# Tuning a minibinder against acylphosphatase

A phenylalanine sits in a loop of acylphosphatase, just past a glycine and just ahead of a helix bearing both charged and hydrophobic side chains. This patch was the site for a series of variants of a 78-residue helical minibinder.

Target sequence: MIEETKRVHVIVEGRVQGVFFRAFTRDAAVNLGLSGWVRNQPNGSVEAIVEGEKTAVEKMLQWFYQGSPNSIVEKVHTTEESPAGDSSTFEIHYY

Starting binder sequence: EEKEKNAKKAEKVIKQMKKMAKKPIPETVLDILRRIMKNGGENPSISKEEEDLLEKNPALFKVFKKYNILFLKLKKQQ

Backbone model:
Amino acid sequence: MIEETKRVHVIVEGRVQGVFFRAFTRDAAVNLGLSGWVRNQPNGSVEAIVEGEKTAVEKMLQWFYQGSPNSIVEKVHTTEESPAGDSSTFEIHYY
Amino acid sequence: EEKEKNAKKAEKVIKQMKKMAKKPIPETVLDILRRIMKNGGENPSISKEEEDLLEKNPALFKVFKKYNILFLKLKKQQ
């Protein structure tokens, strides 16, 4: 049995900063067993990389359309990338 | 005036939450919820420091997450 690993680059637009979006993203990703990271972008969007089992990644993408409880998600942009295996954890980045 | 109206709504919801809670709700959590409600959700005024605090304190974030869900549910009933 071969499980497919996916990596997706995500940009979320809307009211997604100042609403704990990053903390909720990490919580959701950890619960799904995904690795990667999330950060705020200067333009007001949120950027993330999520990598892991295909079904878990798909569930995480659905989560991004809902966002954190106080957020308003307007757009979710996704781009599939080749899996990198460059992290075993999910982290919040502050740059 | 709008912020004052929202602040009164927040206190009504918090009063209900306190009646439902078995333990005291941390004041830090309540302060954050008050601020979210007071600003009406148009431009959340959660400070970077408050956001960072919850991101770096998983136990406090778990408590916040629980009461934020309850807060939003009770807000809809207003």
């Amino acid at each position: 049995m071969i499980e497919e690993t996916k990596r997706v680059h995500v940009i979320v637009e809307g009211r997604v900063q100042g609403v704990f979006f990053r903390a909720f993203t990490r919580d959701a990703a950890v619960n799904l067993g995904l690795s990667g990271w999330v950060r705020n972008q200067p333009n007001g969007s949120v950027e993330a990389i999520v990598e892991g089992e295909k079904t878990a990644v798909e569930k995480m993408l659905q989560w991004f359309y809902q966002g954190s409880p106080n957020s308003i998600v307007e757009k979710v942009h996704t781009t599939e990338e080749s899996p990198a295996g460059d992290s075993s954890t999910f982290e919040i980045h502050y740059y | 005036e709008e912020k004052e109206k929202n602040a009164k709504k927040a206190e009504k919801v918090i009063k209900q939450m306190k009646k439902m809670a078995k333990k005291p709700i941390p004041e830090t959590v309540l302060d954050i919820l008050r601020r979210i409600m007071k600003n009406g959700g148009e431009n959340p005024s959660i400070s970077k420091e408050e956001e960072d605090l919850l991101e770096k304190n998983p136990a406090l974030f778990k408590v916040f997450k629980k009461y934020n869900i309850l807060f939003l549910k009770l807000k809809k009933q207003q």

In the starting design, that phenylalanine, target Phe20, touched binder Ile32, Ile46, Glu51, Leu54 and Phe64, while binder Glu55, Phe61 and Lys65 lay along the adjoining target helix. Each trial edited the best design so far and was compared with it. All structures and binding effects were predicted by computation, not measured.

## Trial 1: Ile46→Ala

Ile46, in a binder loop, rested against target Phe20 before being trimmed to alanine. The way I see it, Ile46→Ala was a large predicted gain for binding, and it was carried forward.

Ala46 still touched Phe20 and formed a backbone-to-backbone hydrogen bond with target Gly18, while the backbones of binder Asn43 and Pro44 bonded to target Arg15. Binder Ile36 replaced Ile32 against Phe20. The smaller side chain probably let the two loops settle closer together.

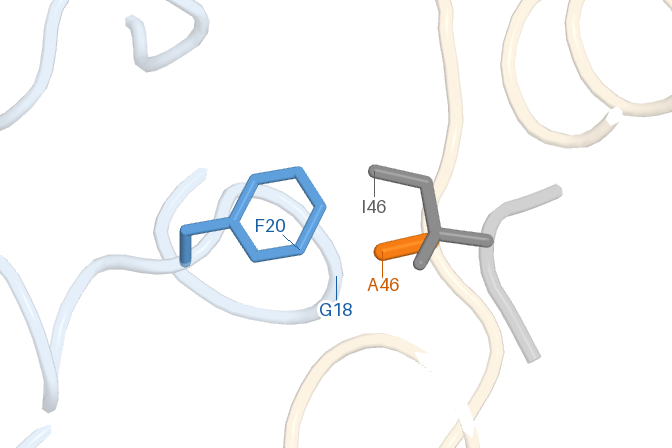
Ile46→Ala beside target Gly18 and Phe20, with the old side chain gray, the new one orange and target residues blue. Here and below, any dashes link polar atoms that lie close in one sampled model; the text goes by what most predictions agree on, which may be fewer bonds.

## Trial 2: Glu55→Val

Glu55, in the binder's third helix, made a salt bridge with target Arg22 and a hydrogen bond to target Tyr94. Here's my read on Glu55→Val: probably a large loss in predicted affinity.

Valine retained the packing on target Ala23 and Ile92 and a backbone bond to target Arg26. It could replace neither interaction of the carboxylate, which likely explained the drop.

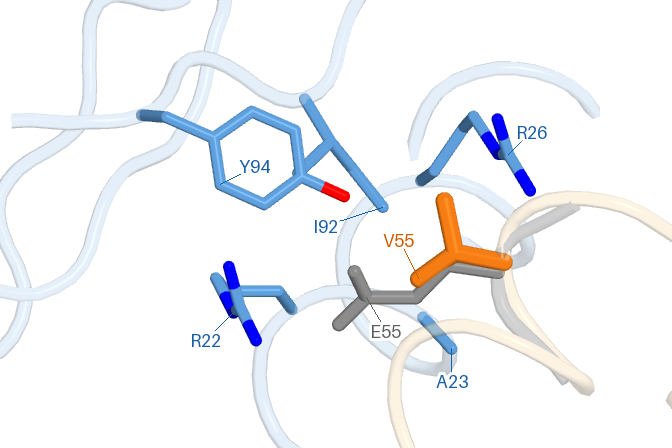
Glu55→Val with target Arg22, Ala23, Arg26, Ile92 and Tyr94.

## Trial 3: Leu54→Phe

Binder Leu54, also in the third helix, leaned on target Phe20. It seemed that Leu54→Phe, when placed in the best design so far, was strongly unfavorable to predicted binding.

The new ring still reached Phe20, but binder Asn43, Pro44 and Ser45 lost their hydrogen bonds to target Arg15, which bonded to the backbone of binder Glu42 instead. The extra bulk may have unsettled the loop.

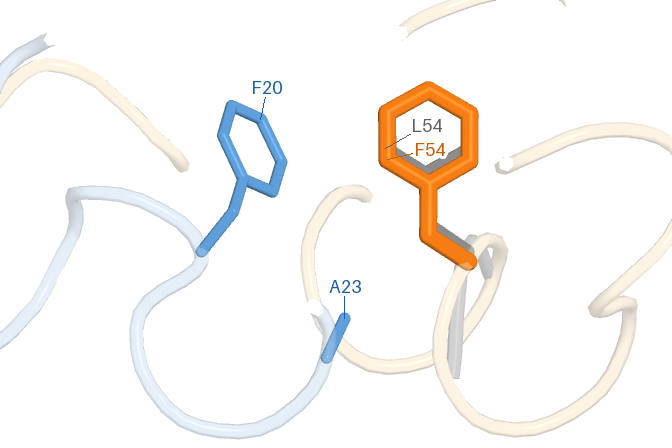
Leu54→Phe near target Phe20 and Ala23.

## Trial 4: Ile32→Val

Ile32, in the binder's second helix, now only grazed target Phe20. Think of Ile32→Val as a large downgrade to modelled binding.

Valine packed against Phe20, but binder Ile36 lost that contact, and binder Ala46 and Leu72 stopped packing on target Gly18 and Asn70, respectively. Ile32 may have helped position its neighbors, though the contacts did not fully explain so large an effect.

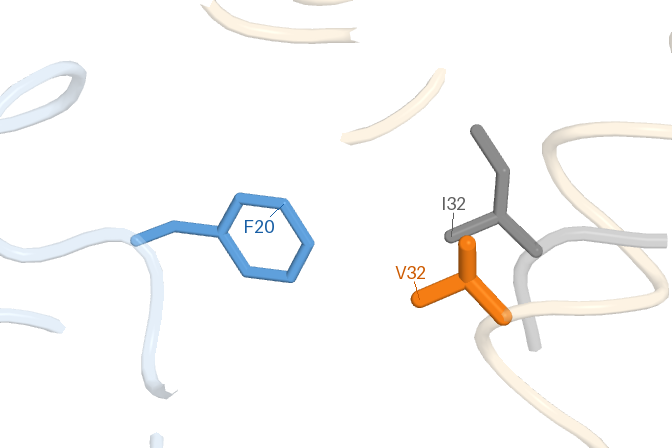
Ile32→Val beside target Phe20.

## Trial 5: Glu51→Gln

From the third helix, binder Glu51 hydrogen-bonded to the backbone of target Phe20 and formed a salt bridge with target Arg22. Model output for Glu51→Gln: impaired predicted binding to the target.

Glutamine preserved the packing on target Gly18 and Phe20 but made neither polar interaction. Because the two side chains are nearly the same size, the missing charge was the likely cause.

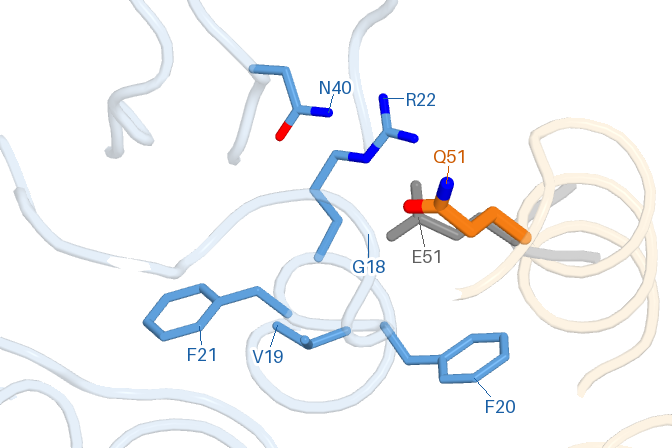
Glu51→Gln among target residues including Gly18, Phe20 and Arg22.

## Trial 6: Ser45→Arg and Phe64→Leu

Ser45 in the binder loop hydrogen-bonded to target Arg15, and Phe64 in the fourth helix touched target Phe20. The way I see it, the pair was a large loss for computed binding.

Arg45 bonded to the backbone of target Gln17 but brought its positive charge close to Arg15, and Leu64 had no lasting target contact. Repulsion, lost packing or both could have been responsible.

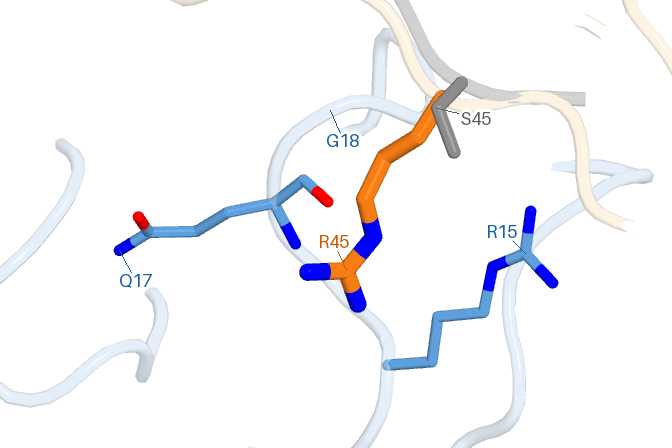
Ser45→Arg with target Arg15, Gln17 and Gly18.

## Trial 7: Ser45→Gly and Ala46→Val

In the binder loop, Ser45 bonded to target Arg15, while Ala46 lay against target Gly18 and Phe20. Here's my read on Ser45→Gly with Ala46→Val: probably a steep fall in predicted affinity.

Gly45 made no stable contact, Val46 touched only Phe20, and the loop's backbone bonds to Arg15 and Gly18 disappeared. Glycine's flexibility and valine's bulk were both plausible causes, and this trial could not separate them.

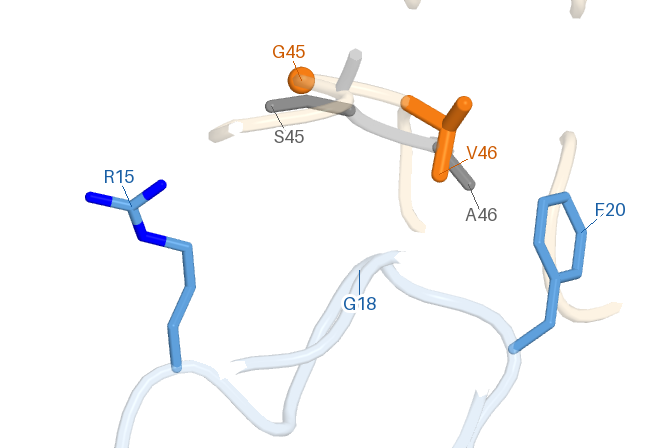
Ser45→Gly and Ala46→Val near target Arg15, Gly18 and Phe20.

## Trial 8: Phe61→Asp

Phe61, in the binder's fourth helix, covered target Ala23, Phe24 and Asp27. It seemed that Phe61→Asp was highly unfavorable to modelled binding.

Aspartate gave up that packing and placed a negative charge near Asp27. Trading a broad nonpolar contact for repulsion probably cost the design on both counts.

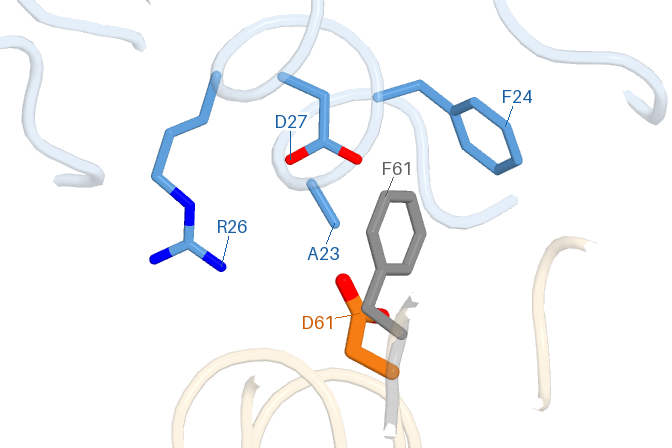
Phe61→Asp with target Ala23, Phe24, Arg26 and Asp27.

## Trial 9: Asn43→Ala and Ala46→Val

Binder loop residues Asn43 and Ala46 used their backbones to bond with target Arg15 and Gly18, respectively. Think of these two edits as a major downgrade to predicted binding.

Val46 held on to Gly18, but Ala43 merely packed against Arg15, and binder Pro44 and Ser45 also lost their bonds to it. The loop appeared to fit less well, though neither edit could be blamed alone.

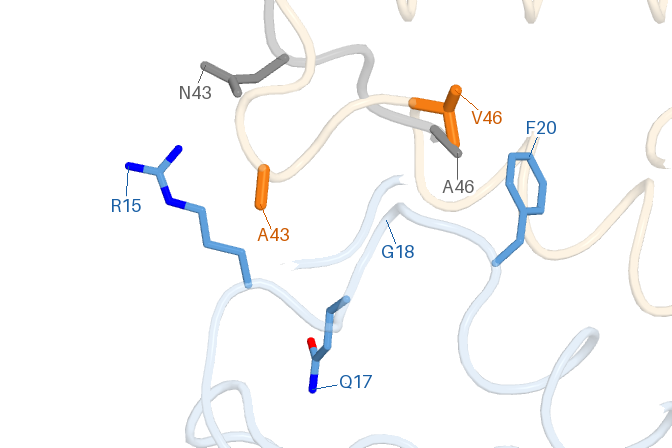
Asn43→Ala and Ala46→Val with target Arg15, Gln17, Gly18 and Phe20.

## Trial 10: Glu50→Asp

Glu50, in the binder's third helix, lay against target Phe20. Model output for Glu50→Asp: improved predicted binding to the target. The edit joined Ala46 in the best design so far.

The shorter aspartate only brushed Phe20, and binder Ser45 lost its bond to target Arg15. No new contact explained the gain, although drawing an acidic group back from a nonpolar ring may have helped.

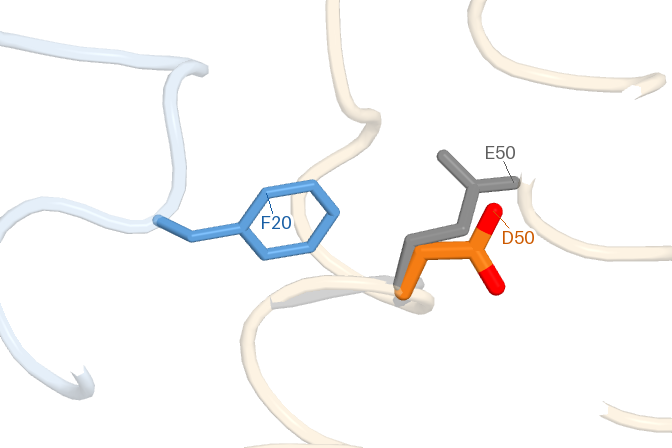
Glu50→Asp beside target Phe20.

## Trial 11: Ala46→Arg and Leu54→Asp

Binder Ala46 and Leu54 both touched target Phe20, with Ala46 also bonded to target Gly18. The way I see it, this pair was a heavy loss for predicted binding.

The binder shifted on the target. Asp54 still met Phe20, but Arg46 found no steady partner, and binder Asn43 and Pro44 let go of target Arg15. A long side chain in a tight loop and a charge against the ring could each have contributed.

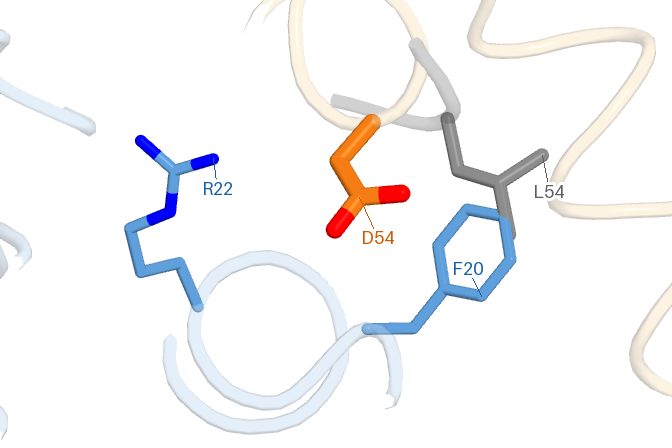
Leu54→Asp near target Phe20 and Arg22, with the old binder laid onto the new pose.

## Trial 12: Asp50→Phe and Phe64→Val

Binder Asp50 scarcely reached target Phe20, whereas binder Phe64 packed against it. Here's my read on Asp50→Phe with Phe64→Val: probably a large loss in computed affinity.

Phe50 gained contact with Phe20 as Val64 lost it. The binder moved, and its Asn43 and Pro44 no longer bonded to target Arg15. A ring at position 50 apparently did not stand in for one at 64, though the edits were not tested separately.

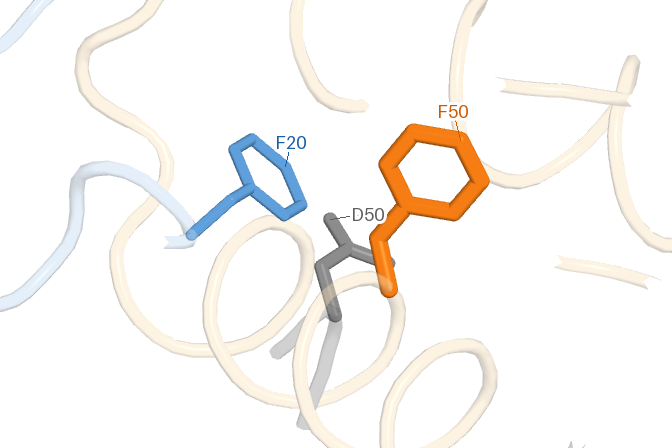
Asp50→Phe beside target Phe20.

## Trial 13: Pro44→Gly

Pro44, in the binder loop, bonded through its backbone to target Arg15. It seemed that Pro44→Gly was about inconsequential for predicted binding, so proline stayed.

Glycine made the same bond, which probably explained the tolerance. New contacts elsewhere, including a salt bridge between binder Asp52 and target Arg22, brought no clear benefit.

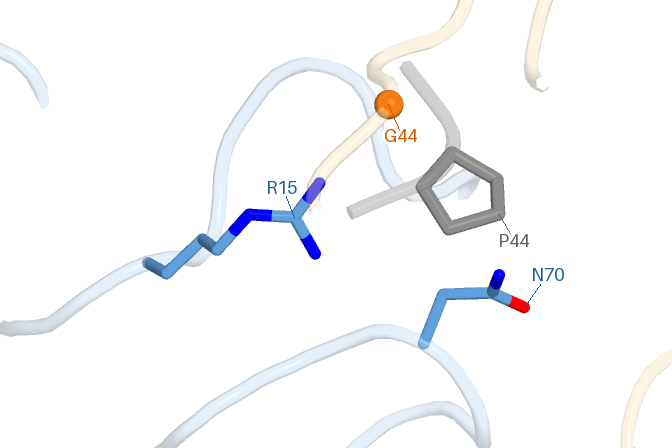
Pro44→Gly with target Arg15 and Asn70.

## Trial 14: Glu51→Val and Leu72→Tyr

Binder Glu51 engaged target Arg22 and the Phe20 backbone, while Leu72 in the binder's fourth helix rested on target Pro69 and Asn70. Think of this pair as a large downgrade to expected binding.

Val51 kept only its packing on Phe20, and Tyr72 touched only Asn70. Given the result with Glu51→Gln, losing the carboxylate probably contributed, but the tyrosine's share remained unknown.

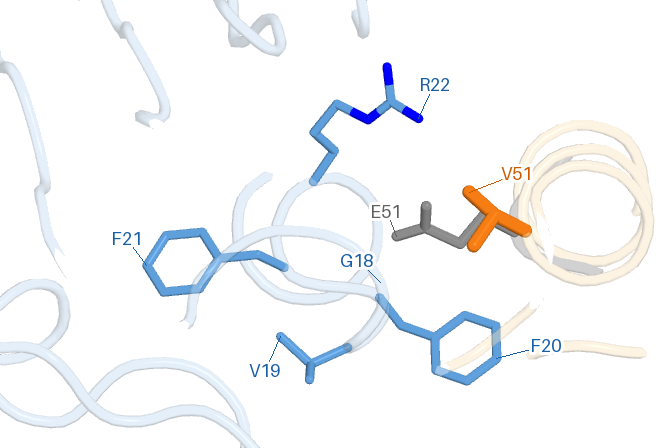
Glu51→Val alongside target Gly18 through Arg22.

## Trial 15: Ala46→Val

Binder Ala46, nestled against target Gly18 and Phe20, was changed to valine with no accompanying edit. Model output for Ala46→Val: greatly impaired predicted binding.

Valine kept alanine's contacts, but binder Glu51 left target Gly18, and binder Leu72 left target Pro69 and Asn70. Fitting a branched side chain here may have strained the wider interface. Valine alone might therefore have sufficed for the losses in trials 7 and 9.

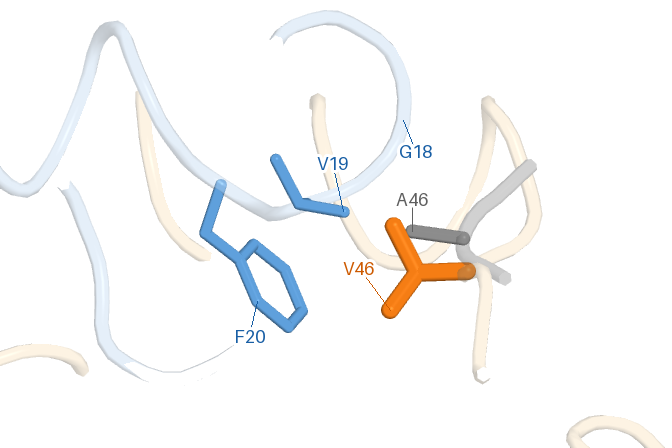
Ala46→Val with target Gly18, Val19 and Phe20.

## Trial 16: Glu1→Asp and Asp52→Ile

Glu1, at the binder's amino terminus, had no lasting target contact, and Asp52 in the third helix only skimmed target Arg22 and Tyr94. The way I see it, the pair was a gain for predicted binding, and both edits were carried forward.

Asp1 likewise had no steady partner, and Ile52 just brushed Tyr94, so the contacts did not explain the gain. Isoleucine generally suits the middle of a helix better than aspartate does, but neither edit was isolated.

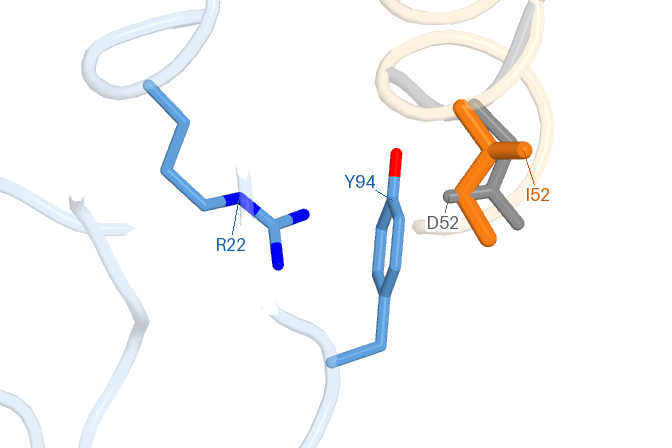
Asp52→Ile near target Arg22 and Tyr94.

## Trial 17: Ala46→Val

In the updated binder, Ala46 still bonded to target Gly18 and touched target Phe20. Here's my read on Ala46→Val in this setting: probably a large loss in predicted affinity.

The local contacts survived, and only the packing of binder Leu72 on target Pro69 was lost. That explained little by itself, but the outcome agreed with every other variant here in suggesting limited room at position 46.

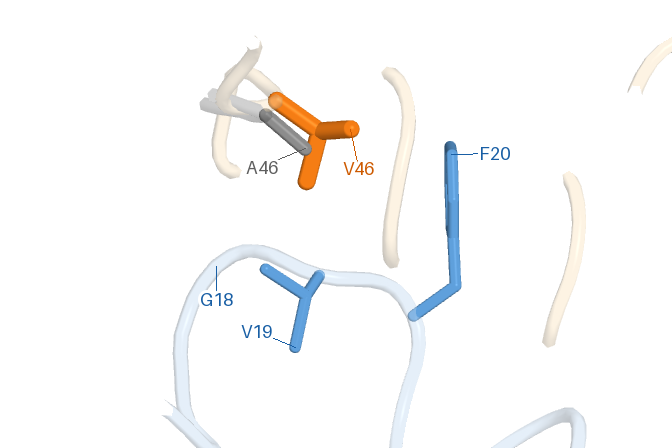
Ala46→Val beside target Gly18, Val19 and Phe20.

## Trial 18: Leu54→Trp

Binder Leu54 still sat against target Phe20. It seemed that Leu54→Trp, when placed in the best design so far, was unfavorable to modelled binding.

Tryptophan kept that contact, and others appeared, including a bond from binder Glu51 to the backbone of target Gly18. The contacts thus did not account for the loss. Together with Leu54→Phe, the result suggested that an aromatic side chain fitted this spot less well than leucine.

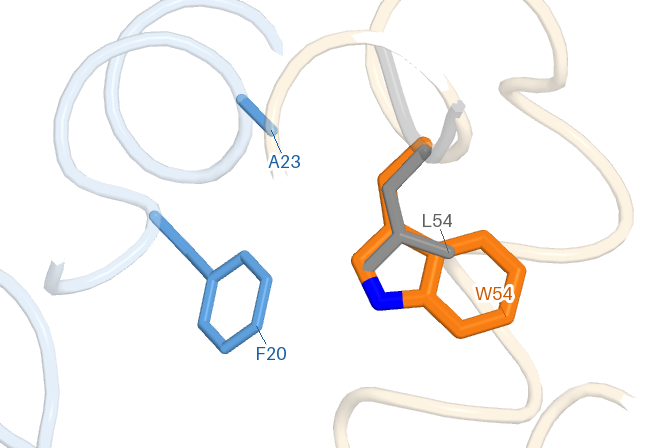
Leu54→Trp near target Phe20 and Ala23.

## The design with Glu1→Asp, Ile46→Ala, Glu50→Asp and Asp52→Ile

The best design overall came from trial 16. Its predicted binding was far better than that of the start, and its interface was modelled with confidence.

Final binder sequence: DEKEKNAKKAEKVIKQMKKMAKKPIPETVLDILRRIMKNGGENPSASKEDEILLEKNPALFKVFKKYNILFLKLKKQQ

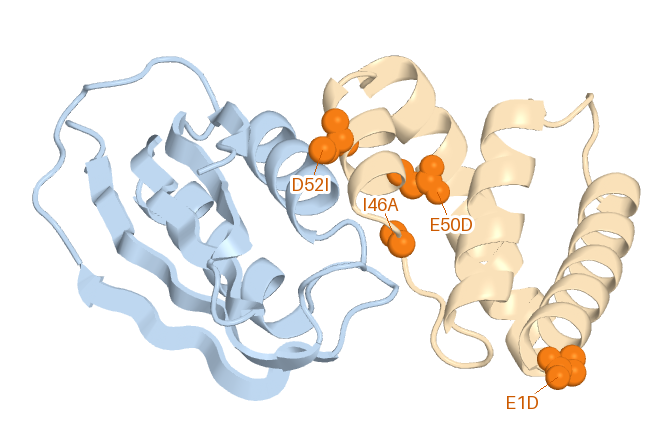
The final complex, with the target pale blue, the binder pale orange and side chains that differ from the start as orange spheres.

## What this target wants from a binder

The predictions favored a nonpolar surround for target Phe20, built from binder Ile36, Ala46, Leu54 and Phe64. Size mattered: alanine beat isoleucine and valine at position 46, leucine beat both aromatics at 54, and nearby position 32 preferred isoleucine to valine. At the rim, position 50 did better with aspartate than with glutamate.

They also favored a binder loop close enough to offer backbone hydrogen bonds to target Arg15 and Gly18, along with glutamates at binder positions 51 and 55 to pair with target Arg22. Binder Phe61 supplied a broad hydrophobic face for the target helix. Binder Lys65 paired with target Asp27, and binder Asn68 and Leu72 met target Asn70, though none of these three was tested alone.

The predictions argued against adding bulk at binder positions 46 or 54, removing either carboxylate at 51 or 55, and placing an acid beside target Asp27. Shrinking binder Phe64 and putting a positive charge near target Arg15 also looked risky, although that evidence came only from paired edits.